# Nanobody substitutions at the interface with a DUF6916 family protein

The target is a DUF6916 family protein from Gammaproteobacteria.

Target sequence: MAELPTHAAFESQLNNTFEVQYDPEKPPEILTLKHISEISSIGGGFAGYGMTFVAPLAEGYLMQKQWPMKNDTLGEFSLFLVPGGPKEDSFEYNATLTFKQS

Starting nanobody, numbered sequentially along the chain: QVQLVESGGGLVQAGGSLRLSCAASGRTDILNAVGWFRQAPGKEREIVGAINAYFDNRYYADSVRGRVTISRDYAQNTVYLQMNSLKPEDTAVYYCAASNGGKVPFIGRERGYNYWGQGTQVTVSS

In silico complex, binder last:
Amino acid sequence: MAELPTHAAFESQLNNTFEVQYDPEKPPEILTLKHISEISSIGGGFAGYGMTFVAPLAEGYLMQKQWPMKNDTLGEFSLFLVPGGPKEDSFEYNATLTFKQS
Amino acid sequence: QVQLVESGGGLVQAGGSLRLSCAASGRTDILNAVGWFRQAPGKEREIVGAINAYFDNRYYADSVRGRVTISRDYAQNTVYLQMNSLKPEDTAVYYCAASNGGKVPFIGRERGYNYWGQGTQVTVSS
Repeated sequence: MAELPTHAAFESQLNNTFEVQYDPEKPPEILTLKHISEISSIGGGFAGYGMTFVAPLAEGYLMQKQWPMKNDTLGEFSLFLVPGGPKEDSFEYNATLTFKQS
Repeated sequence: QVQLVESGGGLVQAGGSLRLSCAASGRTDILNAVGWFRQAPGKEREIVGAINAYFDNRYYADSVRGRVTISRDYAQNTVYLQMNSLKPEDTAVYYCAASNGGKVPFIGRERGYNYWGQGTQVTVSS
């Protein structure tokens, strides 16, 4: 099981693309990282941050799921993506990462 | 690996009501959306309404707005189409359809439905 990229690693890919292969017989869904928040404490010894990915509007949107993703720089990993809805001419997805601070 | 079976169709007088049922069996845990479609003689198939569990969770076509309601029984894996104030132009074969896979169709779109029932005939006499 591959470890997730760090906050800094994701931040380095702001405005770059991530692939989600939702159907092996179709082209992958291409997501662009448009926003990544600062890390903040959320209590109980945990911290977290959020990311917003966008995709072009199409016939539909990715279901809410832990999706395997690929980025040319960061490699392969999985993120839980929550469909956030259409905005103008794109569709937003949100990912929230939480982790224990040590 | 999903099967959909419609029932509840028949002959009804204008102004009457019918309740259509769509029973789903098999891998129903993978379904993203369920829709009702109809096809009248000589016309293209059109969406009547749809439901899903996301931000745009219900849709009804303008031609039936205010006269139909979609509801879901999760325990029986069944989706219903209640049709009231039926008109002769509602005469059609009604299809239940479901979406699976990784993508959820934008509600109101006809594309993106992978499983289809065989259809049930609704005939509205004047």

All structures and changes in binding described here are computational predictions, and none has been checked by experiment.

## CDR2 and CDR3 along target residues 59–64

Variant 1 makes the CDR3 substitutions P105N and R111K and is predicted to bind worse than the starting design, which remains the incumbent. Binder P105 only grazes target E59, G60 and Y61, while binder R111 forms a salt bridge with target E59. The variant cannot be placed reliably, but since lysine keeps the charge, losing proline's rigidity may matter.

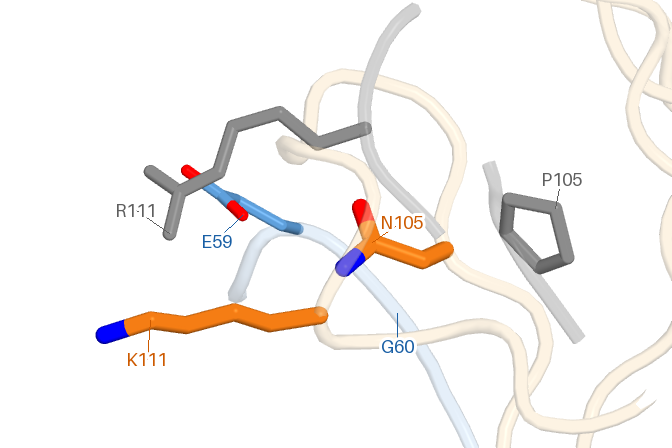
P105N and R111K near target E59 and G60, with old side chains in gray, new ones in orange and target residues in blue. Here and below, any dashes link polar atoms that lie close in one sampled model; a bond that most other predictions lack is treated as absent in the text.

Variant 2 combines F55R, D56I, G102T and K103E, and predicted affinity falls. In the incumbent, F55 rests against target Y61, G85, P86 and F91, and D56 hydrogen-bonds to target Y61. The new binding mode is uncertain. Arginine may suit that nonpolar patch poorly, and glutamate could repel target E29, the salt-bridge partner of binder K103.

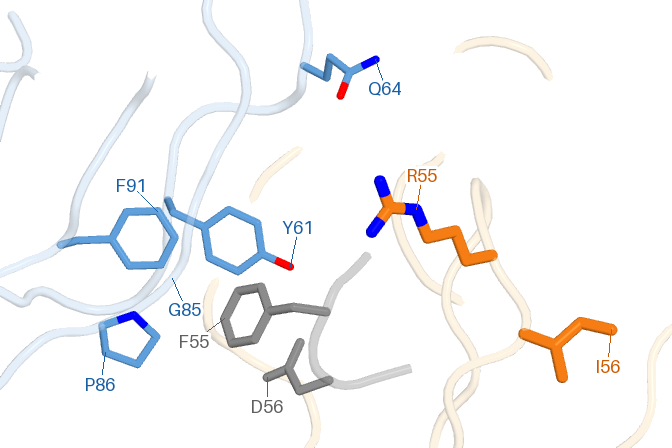
F55R and D56I, laid onto the incumbent's pose, with target Y61, G85, P86 and F91.

In variant 3, F55S with V104W is predicted to impair binding. Binder V104 pairs its backbone with target Y61 and fits against target Y61 and M63. No dependable complex emerges, though tryptophan could crowd this site while serine gives up the aromatic surface of binder F55.

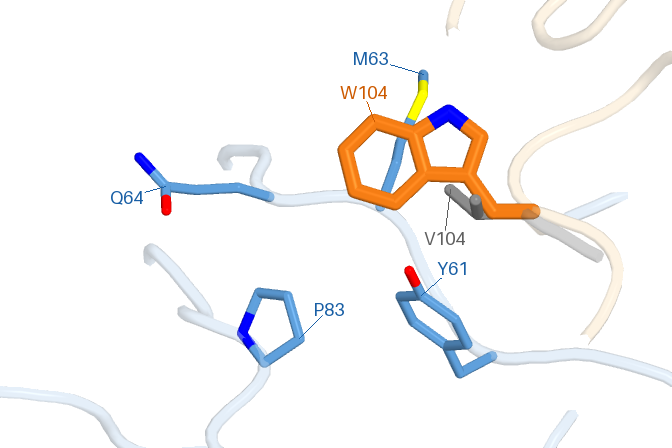
V104W beside target Y61, M63, Q64 and P83.

Variant 4, Y54L with P105A, is predicted to bind more weakly. Binder Y54 touches target Y61, M63 and P83 and hydrogen-bonds to the backbone of target Q64. Leucine's side chain cannot make such a bond and alanine may loosen CDR3, but the modelled geometry is too uncertain to test either idea.

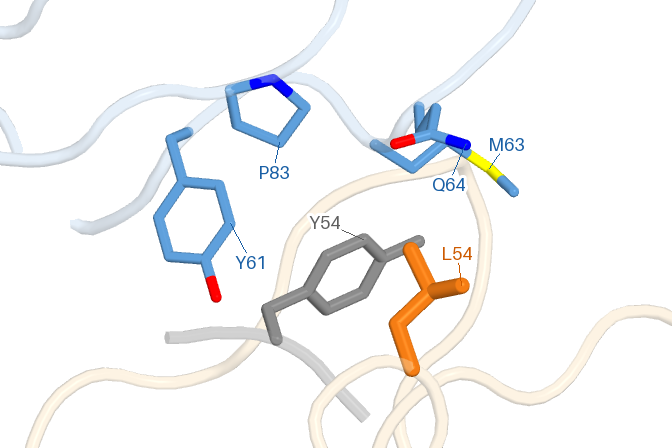
Y54L, overlaid on the incumbent's pose, near target Y61, M63, Q64 and P83.

## The surface around target Y22, E29 and Y61

N52L and K103R, in variant 5, are predicted to diminish binding. Binder N52 just reaches target Y61, and binder K103 lies along target Y22, G60 and Y61 while pairing with E29. Arginine preserves the charge, and without a trustworthy structure the loss is unexplained.

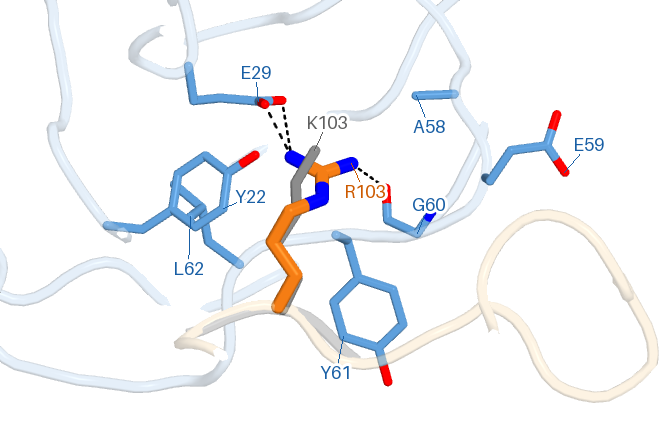
K103R among target Y22, E29, G60 and Y61.

With G102F and K103G in variant 6, predicted affinity falls. Binder G102 makes a backbone hydrogen bond with target M63, where a bulky ring may be hard to fit. Glycine at 103 necessarily gives up lysine's packing and salt bridge. The variant's placement is unresolved.

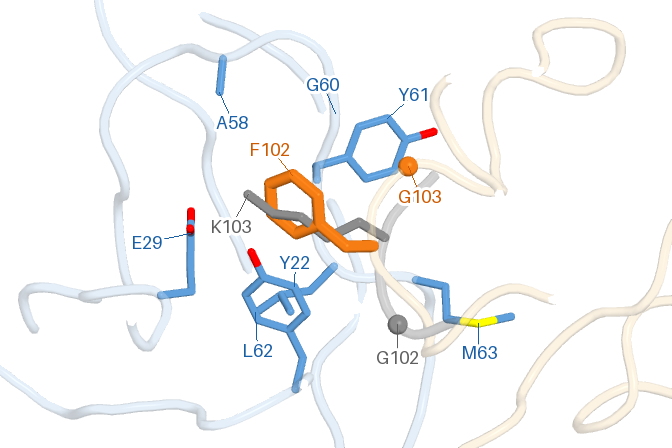
G102F and K103G with target Y22, E29, Y61 and M63.

Variant 7 introduces N52F, G101N, G102D and K103W and is predicted to bind far more tightly, becoming the incumbent. Binder F52 now sits against target Y61. Binder D102 keeps the backbone bond to target M63, adds packing with M63 and W67, and forms a salt bridge with target K65. Binder W103 loses the salt bridge but spreads over target Y22, E29, A58, G60, Y61 and L62. Binder N101, like the glycine before it, only skims target M63.

Elsewhere, binder N57 gains contact with target P86, and binder Y54 withdraws from target Y61 and M63. Added aromatic surface and the new charge pair plausibly explain the gain, but their shares cannot be separated.

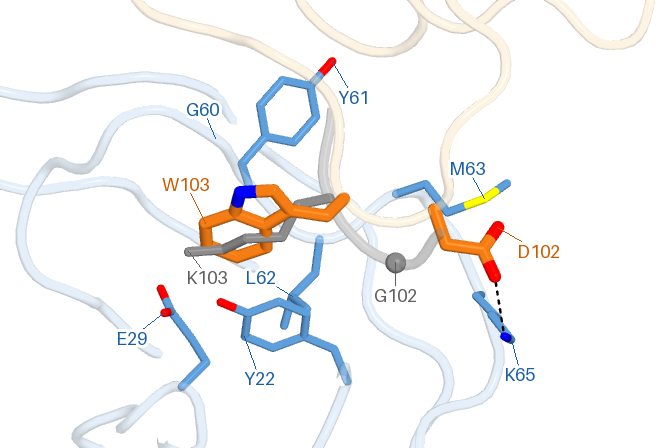
K103W and G102D against target Y22, E29, Y61, L62, M63 and K65.

Variant 8, N57G with W103R, leaves predicted affinity about the same, so the incumbent stays. Binder G57 loses target P86. Binder R103 covers less than tryptophan, touching target Y22 and G60, but restores a salt bridge to E29. Charge pairing, along with a new backbone hydrogen bond from binder A53 to target Y61, may offset the lost packing.

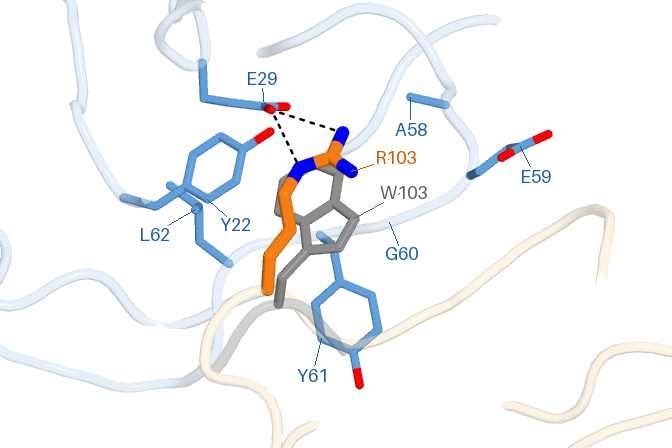
W103R near target Y22, E29 and G60.

## The patch around target Y61 and F91

Variant 9 carries N101I, F106G, I107F and R111A and is predicted to bind far worse. Binder F106 and I107 both make backbone hydrogen bonds with target E59, and the F106 ring meets target G60, Y61, P86 and F91. Binder N101 and R111 make little or no contact in this incumbent. Removing the ring is a likely cause, although no credible arrangement is obtained.

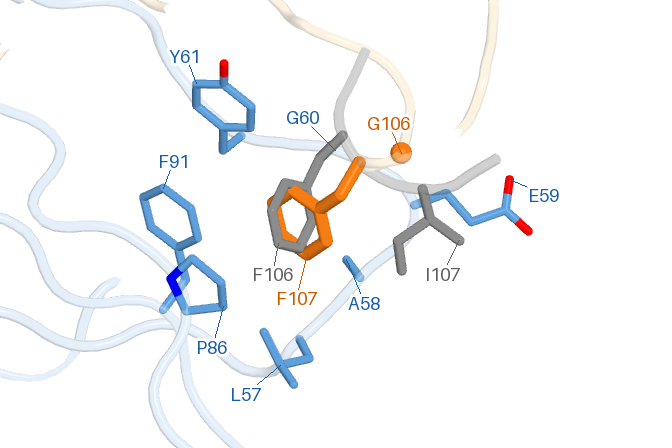
F106G and I107F with target A58, E59, Y61, P86 and F91.

Predicted affinity falls sharply in variant 10, which pairs F52T with F55Y. Both original rings contact target Y61, and binder F55 also reaches target P83 through P86 and F91. The new complex is poorly defined. Threonine probably covers less of target Y61, and tyrosine's hydroxyl may be awkward in a nonpolar site.

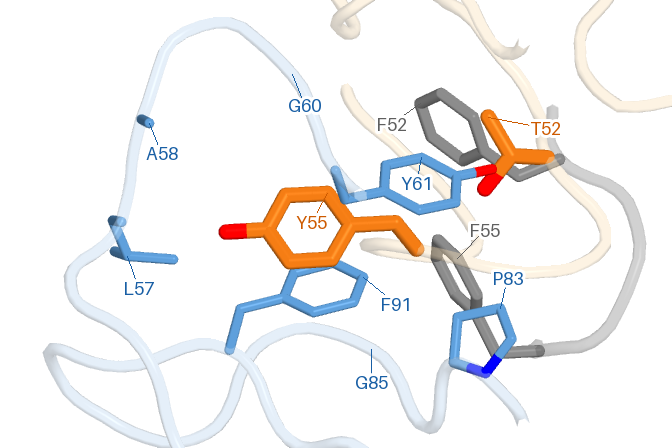
F55Y and F52T, superposed on the incumbent's pose, near target Y61, P83, G85 and F91.

In variant 11, V34I and Y54D are predicted to improve binding, and both are carried forward. Binder Y54 lay against target Q64 and P83, whereas D54 keeps P83 and both touches and hydrogen-bonds to target Y61. A short carboxylate is a good partner for a tyrosine hydroxyl, which may explain the gain. Binder position 34, in CDR1, has no persistent target contact, though an indirect effect is possible.

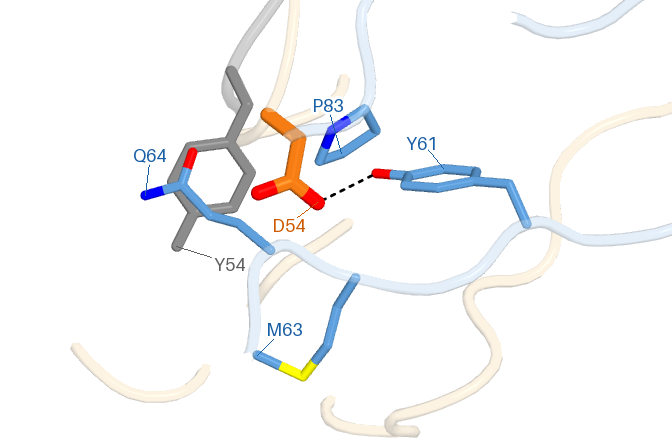
Y54D with target Y61, Q64 and P83.

## CDR3 position 103 and its surroundings

Variant 12, W103Y with R109N, is predicted to boost binding and becomes the incumbent. Binder Y103 gives up target A58 and L62, keeps Y22, G60 and Y61, and adds a hydrogen bond to the G60 backbone. Binder N109 only brushes target E59, with which arginine formed a salt bridge. A well-placed hydrogen bond may be worth more here than a larger ring, although the two substitutions are not tested apart.

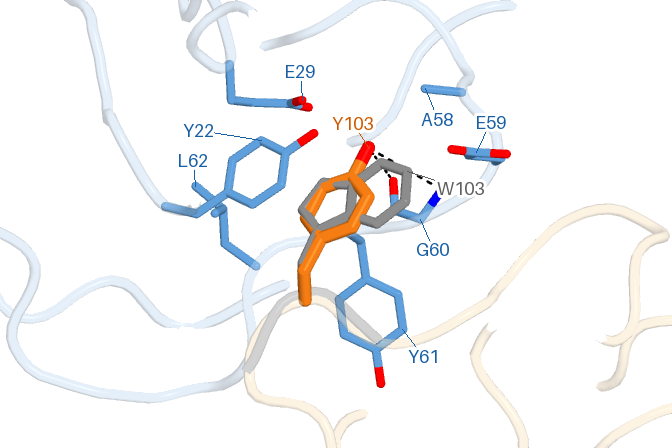
W103Y beside target Y22, A58, G60, Y61 and L62.

Variant 13 combines N100L with Y103W and is predicted to bind more weakly. Binder W103 regains its broad footprint but lacks the hydrogen bond to target G60, while binder position 100 has no lasting contact in either form. This fits a preference for tyrosine, without excluding an effect of leucine on the loop.

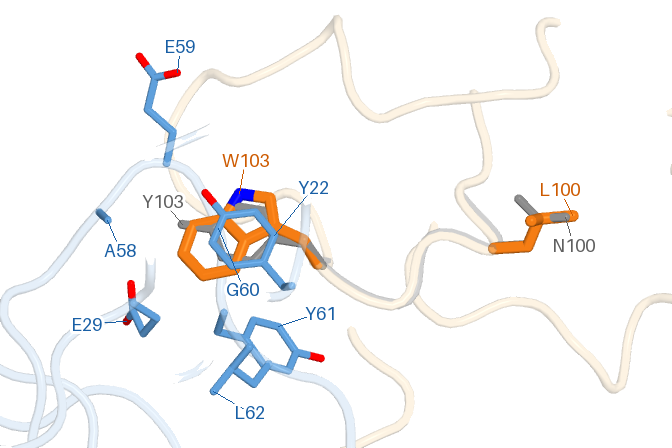
Y103W and N100L, shown with target Y22, E29, G60, Y61 and L62.

N32D, F55D, N57D and Y103E together, in variant 14, are predicted to impair binding severely. In the incumbent, N32 lightly touches target Y61 and M63, N57 meets target P86, and F55 and Y103 supply aromatic packing. The variant has no convincing docked structure. Carboxylates would be costly to bury on these surfaces, and binder E103 could repel target E29.

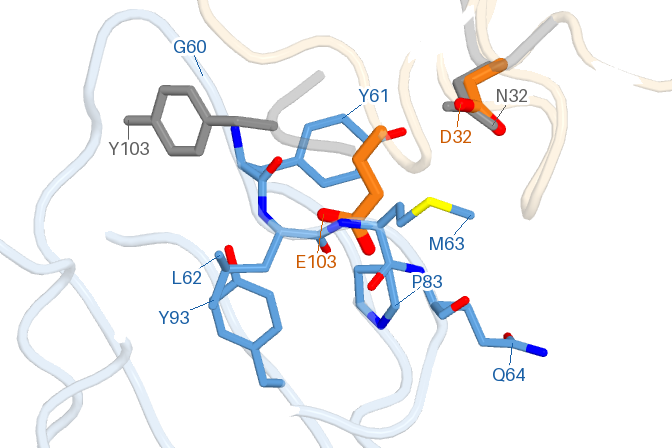
Y103E and N32D, laid onto the incumbent's pose, near target G60, Y61, L62 and M63.

Variant 15 pairs Y103W with G112D, and predicted affinity drops steeply. Tryptophan again trades the hydrogen bond to target G60 for wider packing, and binder F106 loses contact with target Y61. Binder position 112 stays clear of the target, so the larger loss than in variant 13 may reflect a change in loop shape on replacing glycine.

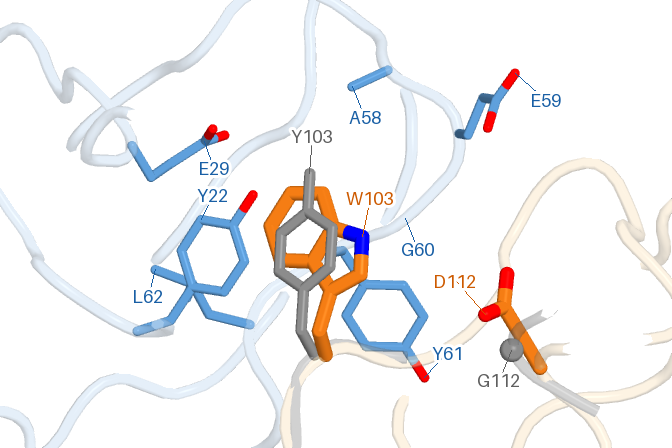
Y103W and G112D, shown with target Y22, E59, G60 and Y61.

## The CDR3 backbone pairing and adjacent CDR2 residues

In variant 16, F52A, D102L, V104L and N109S are predicted to diminish binding greatly. Alanine removes the ring that meets target Y61, and leucine at 102 cannot keep the salt bridge to target K65. Binder L104 may also fit target Y61 and M63 less well than valine, while N109 had little contact to lose. These are inferences, as the variant's orientation is undetermined.

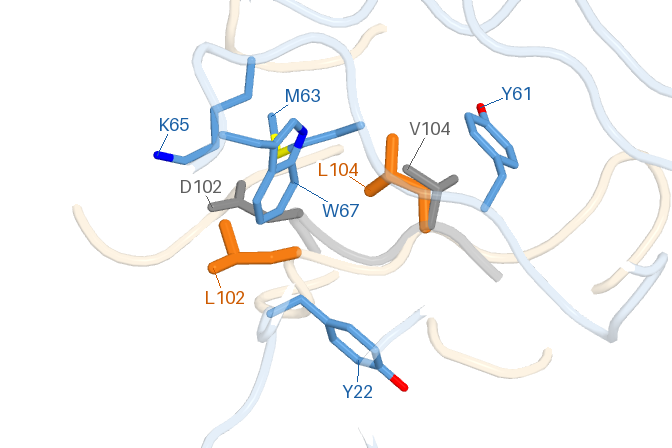
D102L and V104L near target Y61, M63, K65 and W67.

Variant 17, V104L with F106I, is predicted to bind much worse despite keeping both sites hydrophobic. The original binder residues pair their backbones with target Y61 and E59, respectively. No reliable model results, but shape probably matters: valine favors an extended backbone, and isoleucine lacks a flat face for target Y61 and F91.

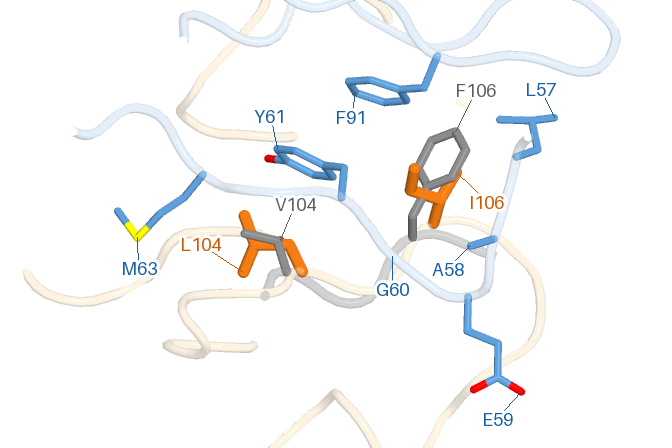
F106I and V104L with target E59, Y61, M63 and F91.

With D102F and P105D, variant 18 shows a large fall in predicted affinity. Phenylalanine forfeits the charge pair with target K65. Aspartate replaces a loop-stiffening proline that lightly contacts target E59 and G60, and may be repelled by E59. How the variant would sit is unclear.

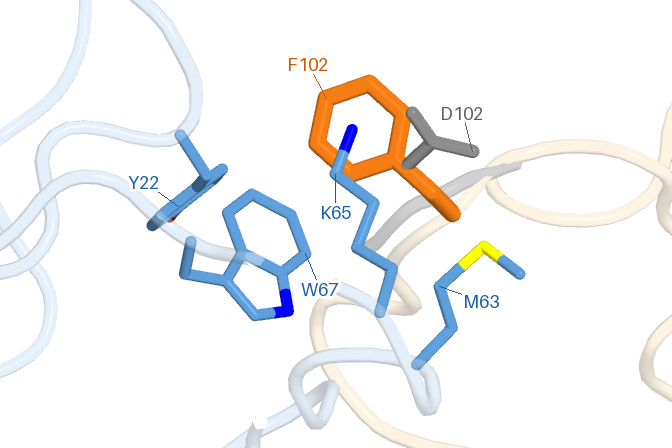
D102F, overlaid on the incumbent's pose, near target M63, K65 and W67.

Variant 19 brings F52Y, F55Y, N57D and V104P and is predicted to bind far more weakly. Both binder tyrosines keep the phenylalanines' contacts, and binder P104 retains a backbone bond to target Y61, although proline has no amide hydrogen to donate. Binder D57 drifts from target P86, F106 loses target Y61, and I107 loses target A58, while Y103 gains a hydrogen bond to target E29. These modest shifts do not fully explain so large a loss.

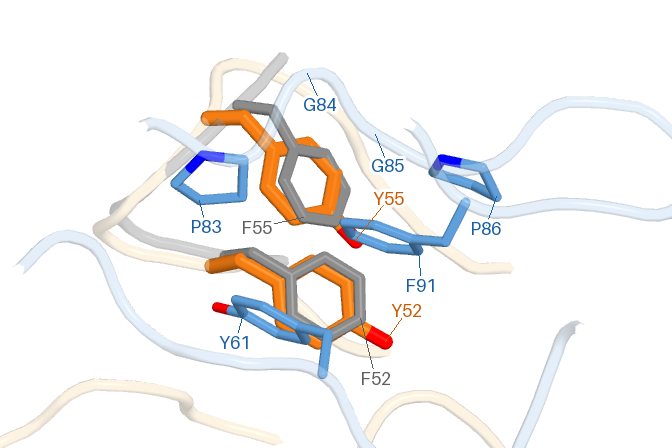
F55Y and F52Y against target Y61, G85, P86 and F91.

## The final interface

The best design overall is variant 12, which has a confidently modelled interface and is predicted to bind far better than the start. It carries V34I, N52F, Y54D, G101N, G102D, K103Y and R109N.

Final sequence: QVQLVESGGGLVQAGGSLRLSCAASGRTDILNAIGWFRQAPGKEREIVGAIFADFDNRYYADSVRGRVTISRDYAQNTVYLQMNSLKPEDTAVYYCAASNNDYVPFIGNERGYNYWGQGTQVTVSS

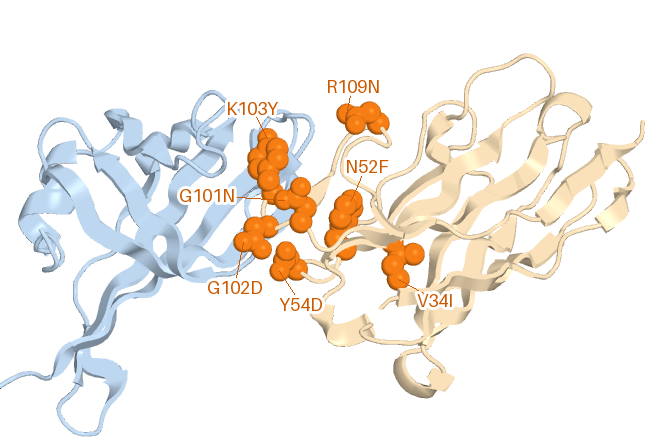
The final complex, with the target in pale blue, the binder in pale orange and side chains that differ from the start as orange spheres.

The predictions favor a binder whose CDR3 pairs with the target backbone, through positions 102 at target M63, 104 at target Y61, and 106 and 107 at target E59. Target Y61 is the hub, surrounded by binder F52, D54, F55, Y103, V104 and F106.

Because every variant combines substitutions, single-position preferences are inferences. The predictions favor phenylalanine at binder 52, and at 55 and 106, where the rings share target P86 and F91. They favor aspartate at 54 to hydrogen-bond with target Y61, and at 102 to pair with target K65. At 103, tyrosine's combination of packing and a bond to target G60 appears best, with tryptophan and arginine workable in an earlier background. Binder R111 supplies a salt bridge to target E59, whereas the one from R109 appears dispensable.

Every variant that replaces binder F55, V104, P105 or F106 is predicted to bind worse, even when the replacement is conservative. The predictions also argue against hydrophobic side chains at binder 102, acidic ones facing target E29 or the nonpolar patch around target F91, and assuming that a larger footprint means tighter binding.